Q: The target is single-stranded DNA-binding protein: MADINTATFTGRLGSDIELKCTQSGASVCSFSIAVERRKGKDEETATVDWIDCVAWRSTAEYLSTYYGKGRKIGVSGRLQTRIWEDKNGQKRKSVELIVESVTPCDSKRSDAAEQNVANIDHSDFEEIPGEDDLPF

The starting minibinder is: SNEALAARLIRLIARNLRFILRENKDDPERAMAELRRSIVKSRAMHRQFAPPEVMERLDRAFDYFEQQLLVLERREEARRAAAQ

A model of the two together, with the target as the first chain:
Amino acid sequence: MADINTATFTGRLGSDIELKCTQSGASVCSFSIAVERRKGKDEETATVDWIDCVAWRSTAEYLSTYYGKGRKIGVSGRLQTRIWEDKNGQKRKSVELIVESVTPCDSKRSDAAEQNVANIDHSDFEEIPGEDDLPF
Amino acid sequence: SNEALAARLIRLIARNLRFILRENKDDPERAMAELRRSIVKSRAMHRQFAPPEVMERLDRAFDYFEQQLLVLERREEARRAAAQ
């Protein structure tokens, strides 16, 4: 039986989400969310933890379509670590949330959908598939 | 426009389904299970925020993909029966 690995955050997107495609054709996106800590009594602004997130396939397509900079988002999934060496030979550890579910933190926003359409590359526009265009 | 958004989303959904099929071509049972899971998940996620006109078009595309999955399932059943 595998160990428990789950994390859940709410926060705000630091930038728009760019949808990418791997060499094998999988959709992926990487993004960070600003998660505020509780303010101390004398603090004017909260300290922010930046949580790095990765989403794959349909989750990536969904996020890149409907979410953009500054929007409040809930995410849950599992943490994944990666050990690497920097150019100085020092071992570094990256921690990313692999997003498995997304929870909306506000009402539906028509403005976000319209803005995402405006950012869509013309080369991605195609007619609705007919029987000849099926993935099968 | 809503037309452009629907077209883009349908293209992305189809690309993901082709990826699943290609990555699992040697395991048809897994391919069909992953295709079904992807269709159900993607439909539910888009329903949250897609404008109504877009979602109508997406629902038609998802219905079409589900019908094509049924065709694949029937082909796989026939192949297994013939091999026995």

A: All structures and outcomes here are computed, with binding judged from a model's view of the interface rather than by experiment.

Q: What does glutamate in place of the binder's Ser38 do?

A: The mutant outperforms the starting design in silico. Ser38, on the second helix, has no steady target contact. Glutamate reaches the target's Arg57 and Ser58 and hydrogen-bonds to Ser58, including its backbone. Its length and its negative charge beside an arginine probably both help. This mutant becomes the parent sequence.

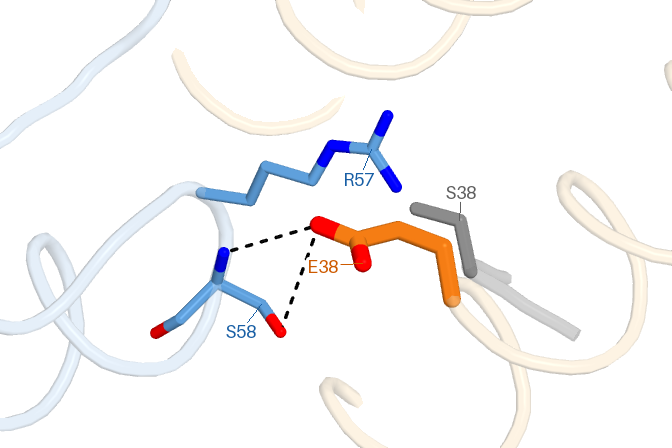
Glutamate in place of Ser38, with the old side chain gray, the new one orange and the target's Arg57 and Ser58 blue. These views use one predicted model apiece and draw its polar contacts as dashes; the discussion ignores those that don't recur across predictions.

Q: And arginine in place of Glu38, with isoleucine in place of Leu72?

A: It ranks far lower, and the model cannot place the binder reliably. Leu72, on the third helix, has no steady contact to lose. Trading Glu38's hydrogen bonds for a positive charge near the target's Arg57 is the likelier cause, though the pair isn't separated.

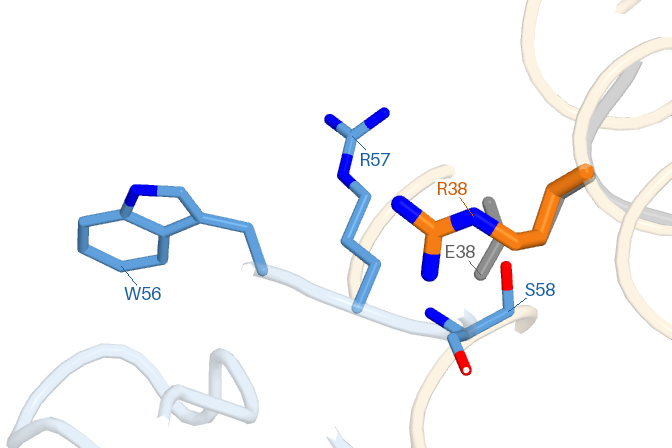
Arginine in place of Glu38, overlaid on the parent's pose beside the target's Trp56, Arg57 and Ser58.

Q: What about histidine in place of Phe19 and tryptophan in place of Gln48?

A: The ranking is essentially unchanged, so neither is kept. On the first helix, His19 lies against the target's Ser24, Gly25 and Ala26 as phenylalanine does, adding a hydrogen bond to Ser24's backbone. On the second, Trp48 keeps the contact with the target's Pro104 and reaches Lys108, but lacks glutamine's hydrogen bond to Tyr62. Gains and losses may cancel.

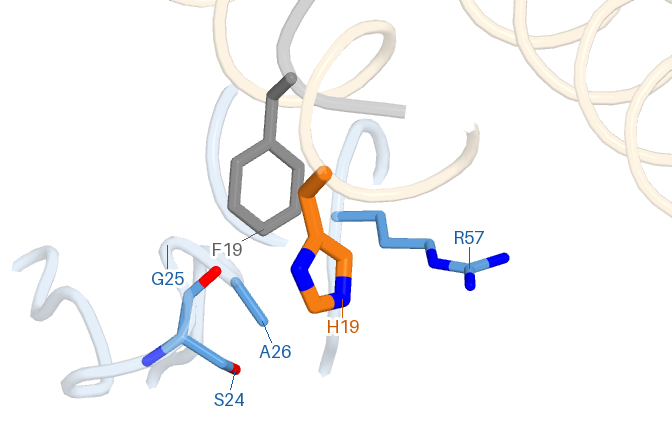
Histidine in place of Phe19, with the target's Ser24, Gly25, Ala26 and Arg57.

Q: How does glycine in place of Phe49 fare?

A: About level with the parent sequence. This second-helix ring rests against the target's Tyr62, Tyr66, Tyr67, Arg71, Pro104 and Lys108, whereas glycine only grazes Tyr62, Tyr66 and Arg109. The binder's Gln48 also loses its hydrogen bond, while its Gln68 gains contact with the target's Leu134. The contacts don't explain why losing so much costs so little.

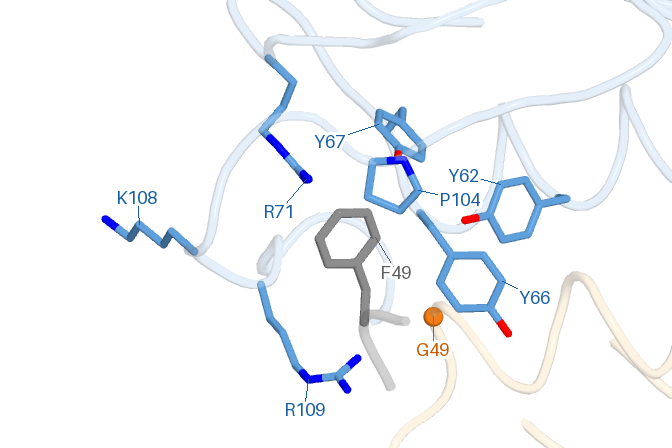
Glycine in place of Phe49, with target residues including Tyr62, Tyr66, Tyr67 and Pro104.

Q: Arginine in place of Lys41?

A: That mutant is less likely to bind, by the model. From the second helix, both residues hydrogen-bond to the target's Thr59 and the backbone of Glu100, so the contacts give no reason. Arginine's broader tip may fit less comfortably.

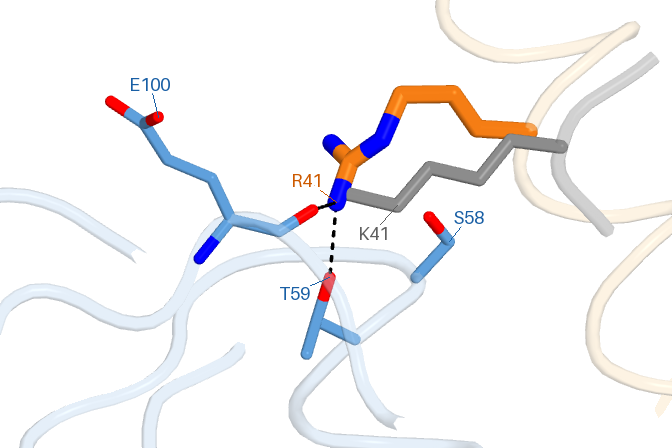
Arginine in place of Lys41, with the target's Ser58, Thr59 and Glu100.

Q: What happens with phenylalanine in place of Leu5?

A: It ranks about the same. Leucine, early in the first helix, touches the target's Val117, and the larger ring also reaches Thr65 and Ile120. The extra hydrophobic contact brings no predicted benefit, so leucine stays.

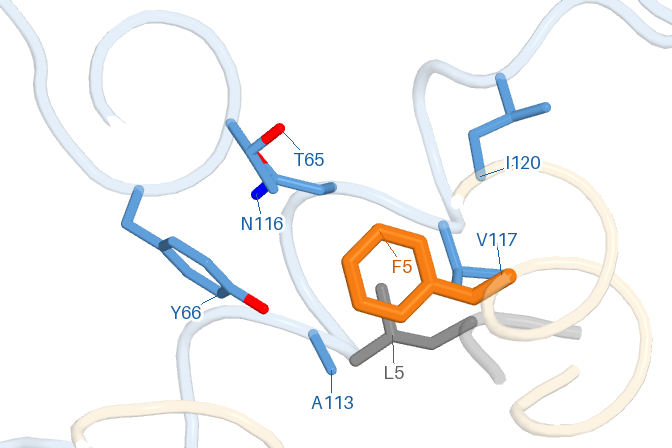
Phenylalanine in place of Leu5, with target residues including Thr65, Val117 and Ile120.

Q: And histidine in place of Leu12, with methionine in place of Glu38?

A: The mutant underperforms badly in silico, with no trustworthy bound arrangement. Leu12, on the first helix, sits against the target's Leu19, Glu61 and Phe125, a largely greasy patch that may disfavor polar histidine. Methionine cannot reproduce Glu38's hydrogen bonds to the target's Ser58. Either substitution could be responsible.

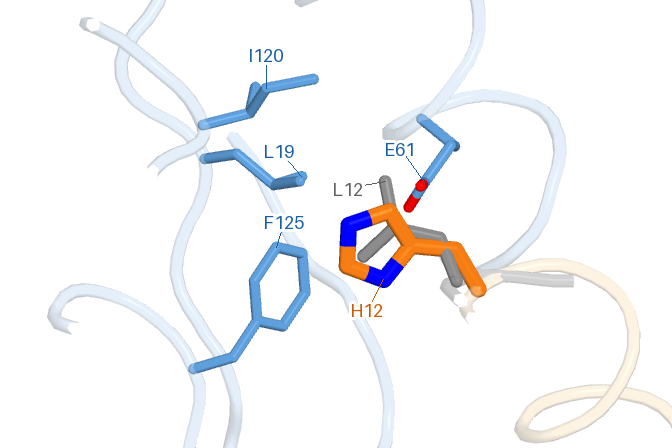
Histidine in place of Leu12, with the target's Leu19, Glu61, Ile120 and Phe125.

Q: What about arginine in place of Glu3 and serine in place of Phe19?

A: This mutant ranks far higher and becomes the parent sequence. Position 3, near the start of the first helix, has no steady contact either way. Ser19 still lies against the target's Ser24, Gly25 and Ala26, and its neighbors gain contacts: Asn16 hydrogen-bonds to the backbone of the target's Ser27, Arg22 touches Ser24, and Glu23 hydrogen-bonds to Ser24. Removing the ring may let the helix settle closer, but the charge reversal at position 3 could also contribute.

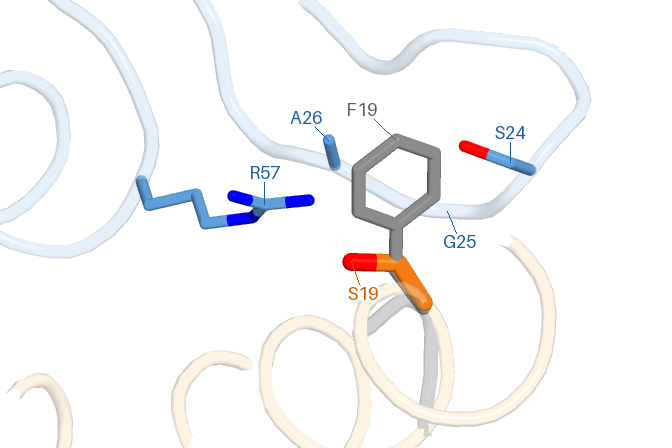
Serine in place of Phe19, with the old binder overlaid on the new pose beside the target's Ser24, Gly25, Ala26 and Arg57.

Q: Aspartate in place of Asn2?

A: The model sees no real difference. Asn2, at the tip of the first helix, only brushes the target's Val117, and aspartate makes no lasting contact. The binder's Arg11 picks up the target's Phe125, but position 2 itself seems peripheral.

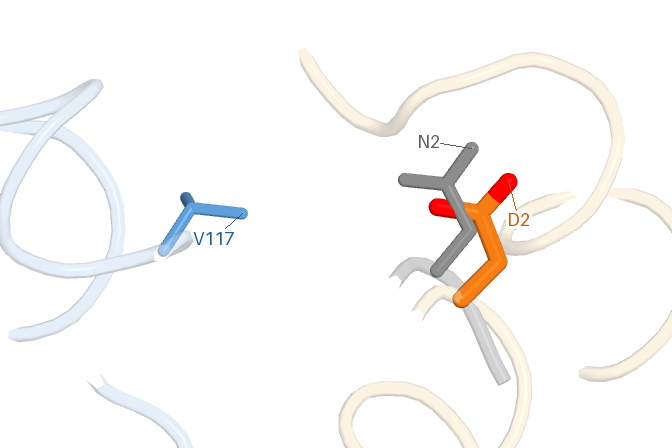
Aspartate in place of Asn2, with the target's Val117.

Q: How does isoleucine in place of Arg18 compare?

A: It matches the parent sequence in silico. Arg18, on the first helix, hydrogen-bonds to the backbone of Asp133 and leans on Pro135, in the target's tail. Isoleucine merely skims Asp133, and the binder's Phe65 loses Pro135 too. These tail contacts appear dispensable.

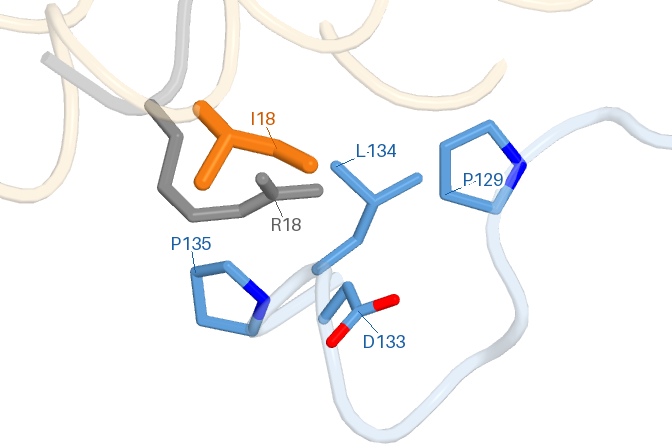
Isoleucine in place of Arg18, with the target's Pro129, Asp133, Leu134 and Pro135.

Q: And leucine in place of Arg18?

A: Again the ranking holds. Leucine keeps the contact with the target's Pro135 but cannot form arginine's hydrogen bond. The binder's Leu35 and Phe65 lose the target's Phe136 and Pro135, respectively. Both substitutions suggest that position 18 needs no charge, though arginine stays.

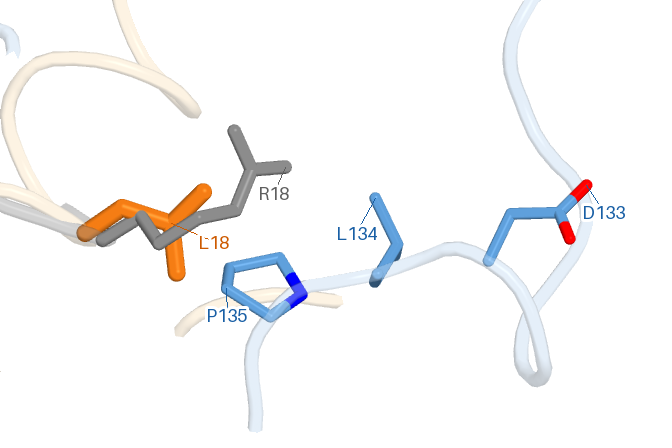
Leucine in place of Arg18, with the target's Asp133, Leu134 and Pro135.

Q: What does alanine in place of Glu38 do?

A: It underperforms the parent sequence in silico. Alanine loses the contacts with the target's Arg57 and Ser58, hydrogen bonds included, and the binder's Arg22 slips off the target's Ser24. This lone substitution supports the idea that the site wants a long, acidic hydrogen-bond acceptor.

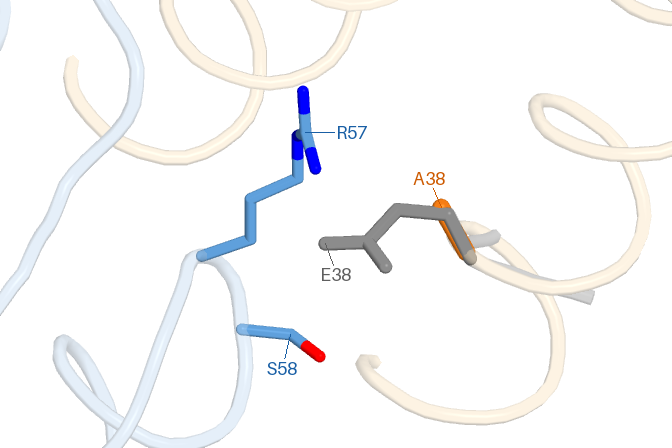
Alanine in place of Glu38, with the target's Arg57 and Ser58.

Q: Glutamate in place of Ser19, together with threonine in place of Met45?

A: By the model, this mutant is far less likely to bind, and its position on the target is uncertain. Glutamate might sit poorly against the target's Ser24 to Ala26, although size alone is a weak explanation, since phenylalanine and histidine fit there. Met45, on the second helix, spans the target's Ser58, Thr59, Tyr62 and Val102, which short, polar threonine probably cannot do. Their effects can't be separated.

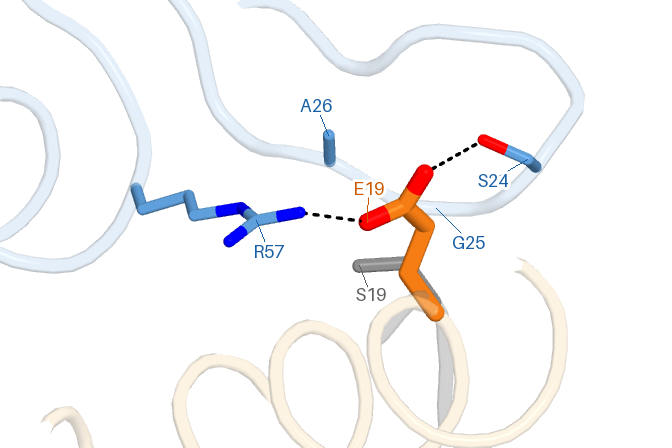
Glutamate in place of Ser19, with the target's Ser24, Gly25, Ala26 and Arg57.

Q: What about methionine in place of both Leu35 and Ala50?

A: The pair ranks far lower. Met35, on the second helix, touches the target's Phe136 just as leucine does. In the following loop, Met50 presses on the target's Tyr66, which alanine hardly reaches. Meanwhile the binder's His46, Phe49 and Tyr64 lose packing with the target's Tyr66, Tyr67 and Leu134, respectively. Crowding at position 50 is plausible, but neither substitution is isolated.

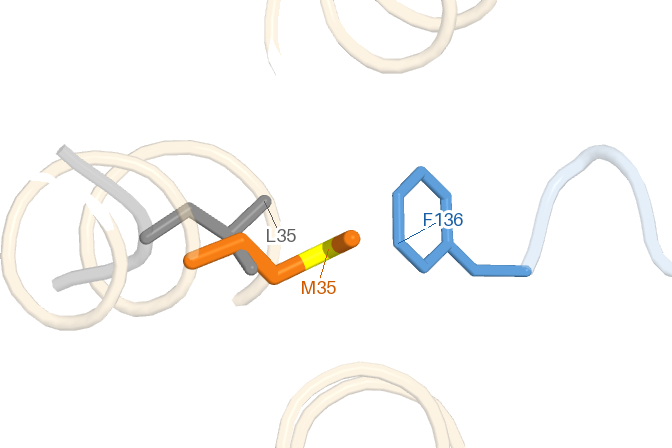
Methionine in place of Leu35, with the target's Phe136.

Q: And methionine in place of Glu34, with proline in place of the binder's Arg57?

A: The mutant ranks alongside the parent sequence. Position 34, on the second helix, only grazes the target's Arg57 with either side chain. The binder's position 57, on the third helix, has no steady contact before or after, although proline can strain a helix. Elsewhere, contacts shift, mostly around the target's Leu134 and Pro135, without net predicted gain.

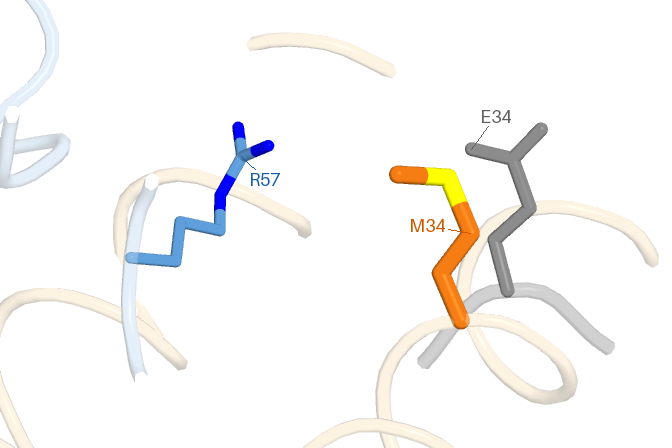
Methionine in place of Glu34, with the target's Arg57.

Q: Valine in place of Leu72?

A: Predicted binding hardly moves. Leucine's faint contact with the target's Phe136 disappears with the shorter side chain, suggesting that it contributes little. The binder's Arg18 gains packing on the target's Asp133, while Glu38 loses packing on Ser58.

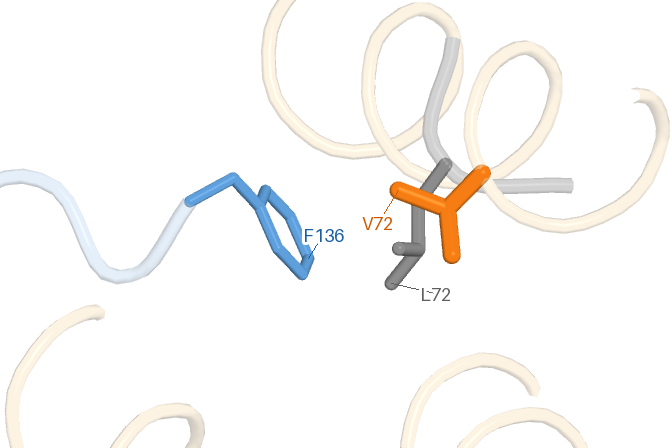
Valine in place of Leu72, with the target's Phe136.

Q: How about methionine in place of Ala4?

A: It performs much like the parent sequence in silico. Alanine, on the first helix, nestles against the target's Ile120 and Phe125, whereas the longer methionine meets His122 instead. The binder's Tyr64 gains the target's Pro129 and Phe65 loses Pro135. This stretch of the target seems to accommodate either size.

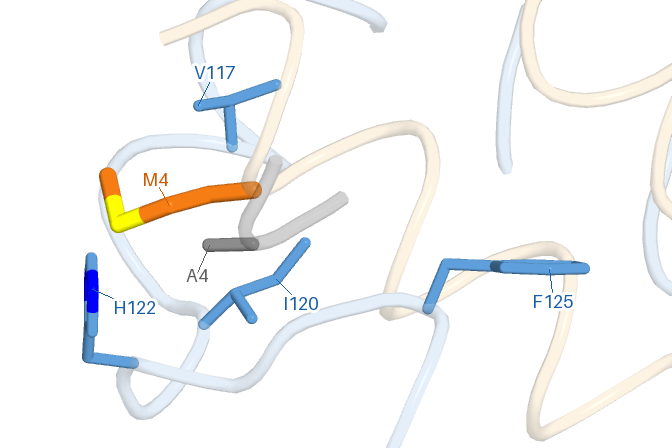
Methionine in place of Ala4, with the target's Val117, Ile120, His122 and Phe125.

Q: And alanine in place of Leu17?

A: It ranks neither clearly higher nor lower. This first-helix position trades the target's Pro135 for Phe136, and the binder's Glu38 loses packing on the target's Ser58. The tail may simply adjust to the smaller side chain.

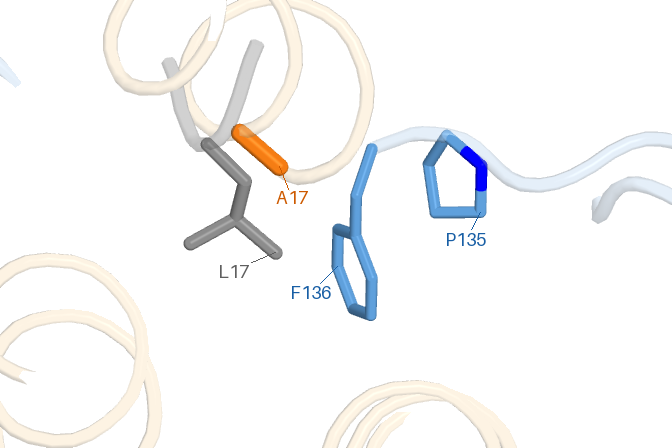
Alanine in place of Leu17, with the target's Pro135 and Phe136.

Q: Which design comes out best overall?

A: The one with arginine in place of Glu3, serine in place of Phe19 and glutamate in place of Ser38. It ranks far above the starting design, with a confidently predicted interface. Its sequence is: SNRALAARLIRLIARNLRSILRENKDDPERAMAELRREIVKSRAMHRQFAPPEVMERLDRAFDYFEQQLLVLERREEARRAAAQ

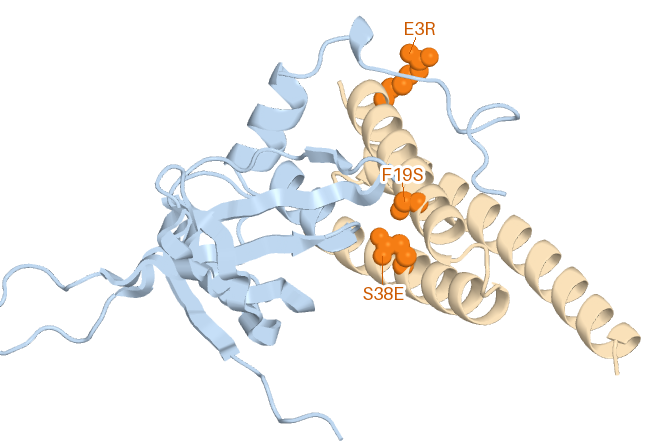
The final complex, with the target pale blue, the binder pale orange and the side chains that differ from the start as orange spheres.

Q: What does this target want from a binder?

A: The predictions most clearly favor glutamate at binder position 38, facing the target's Arg57 and Ser58, and lysine over arginine at 41, facing Thr59 and Glu100. They also favor small Ser19 together with Arg3, in a design where the binder's Arg15, Asn16 and Glu23 hydrogen-bond along the target's Ser24 to Ser27.

Hydrophobic Leu12 and Met45 and small Ala50 look worth keeping, though that evidence comes from paired substitutions. Phe49 and the residues varied singly along the target's tail are more forgiving than their contacts suggest, and extra bulk at binder positions 4 and 5 gains nothing.

The predictions argue against giving up glutamate at 38 and, less certainly, against polar residues at 12 or 45, glutamate at 19, and methionine at both 35 and 50.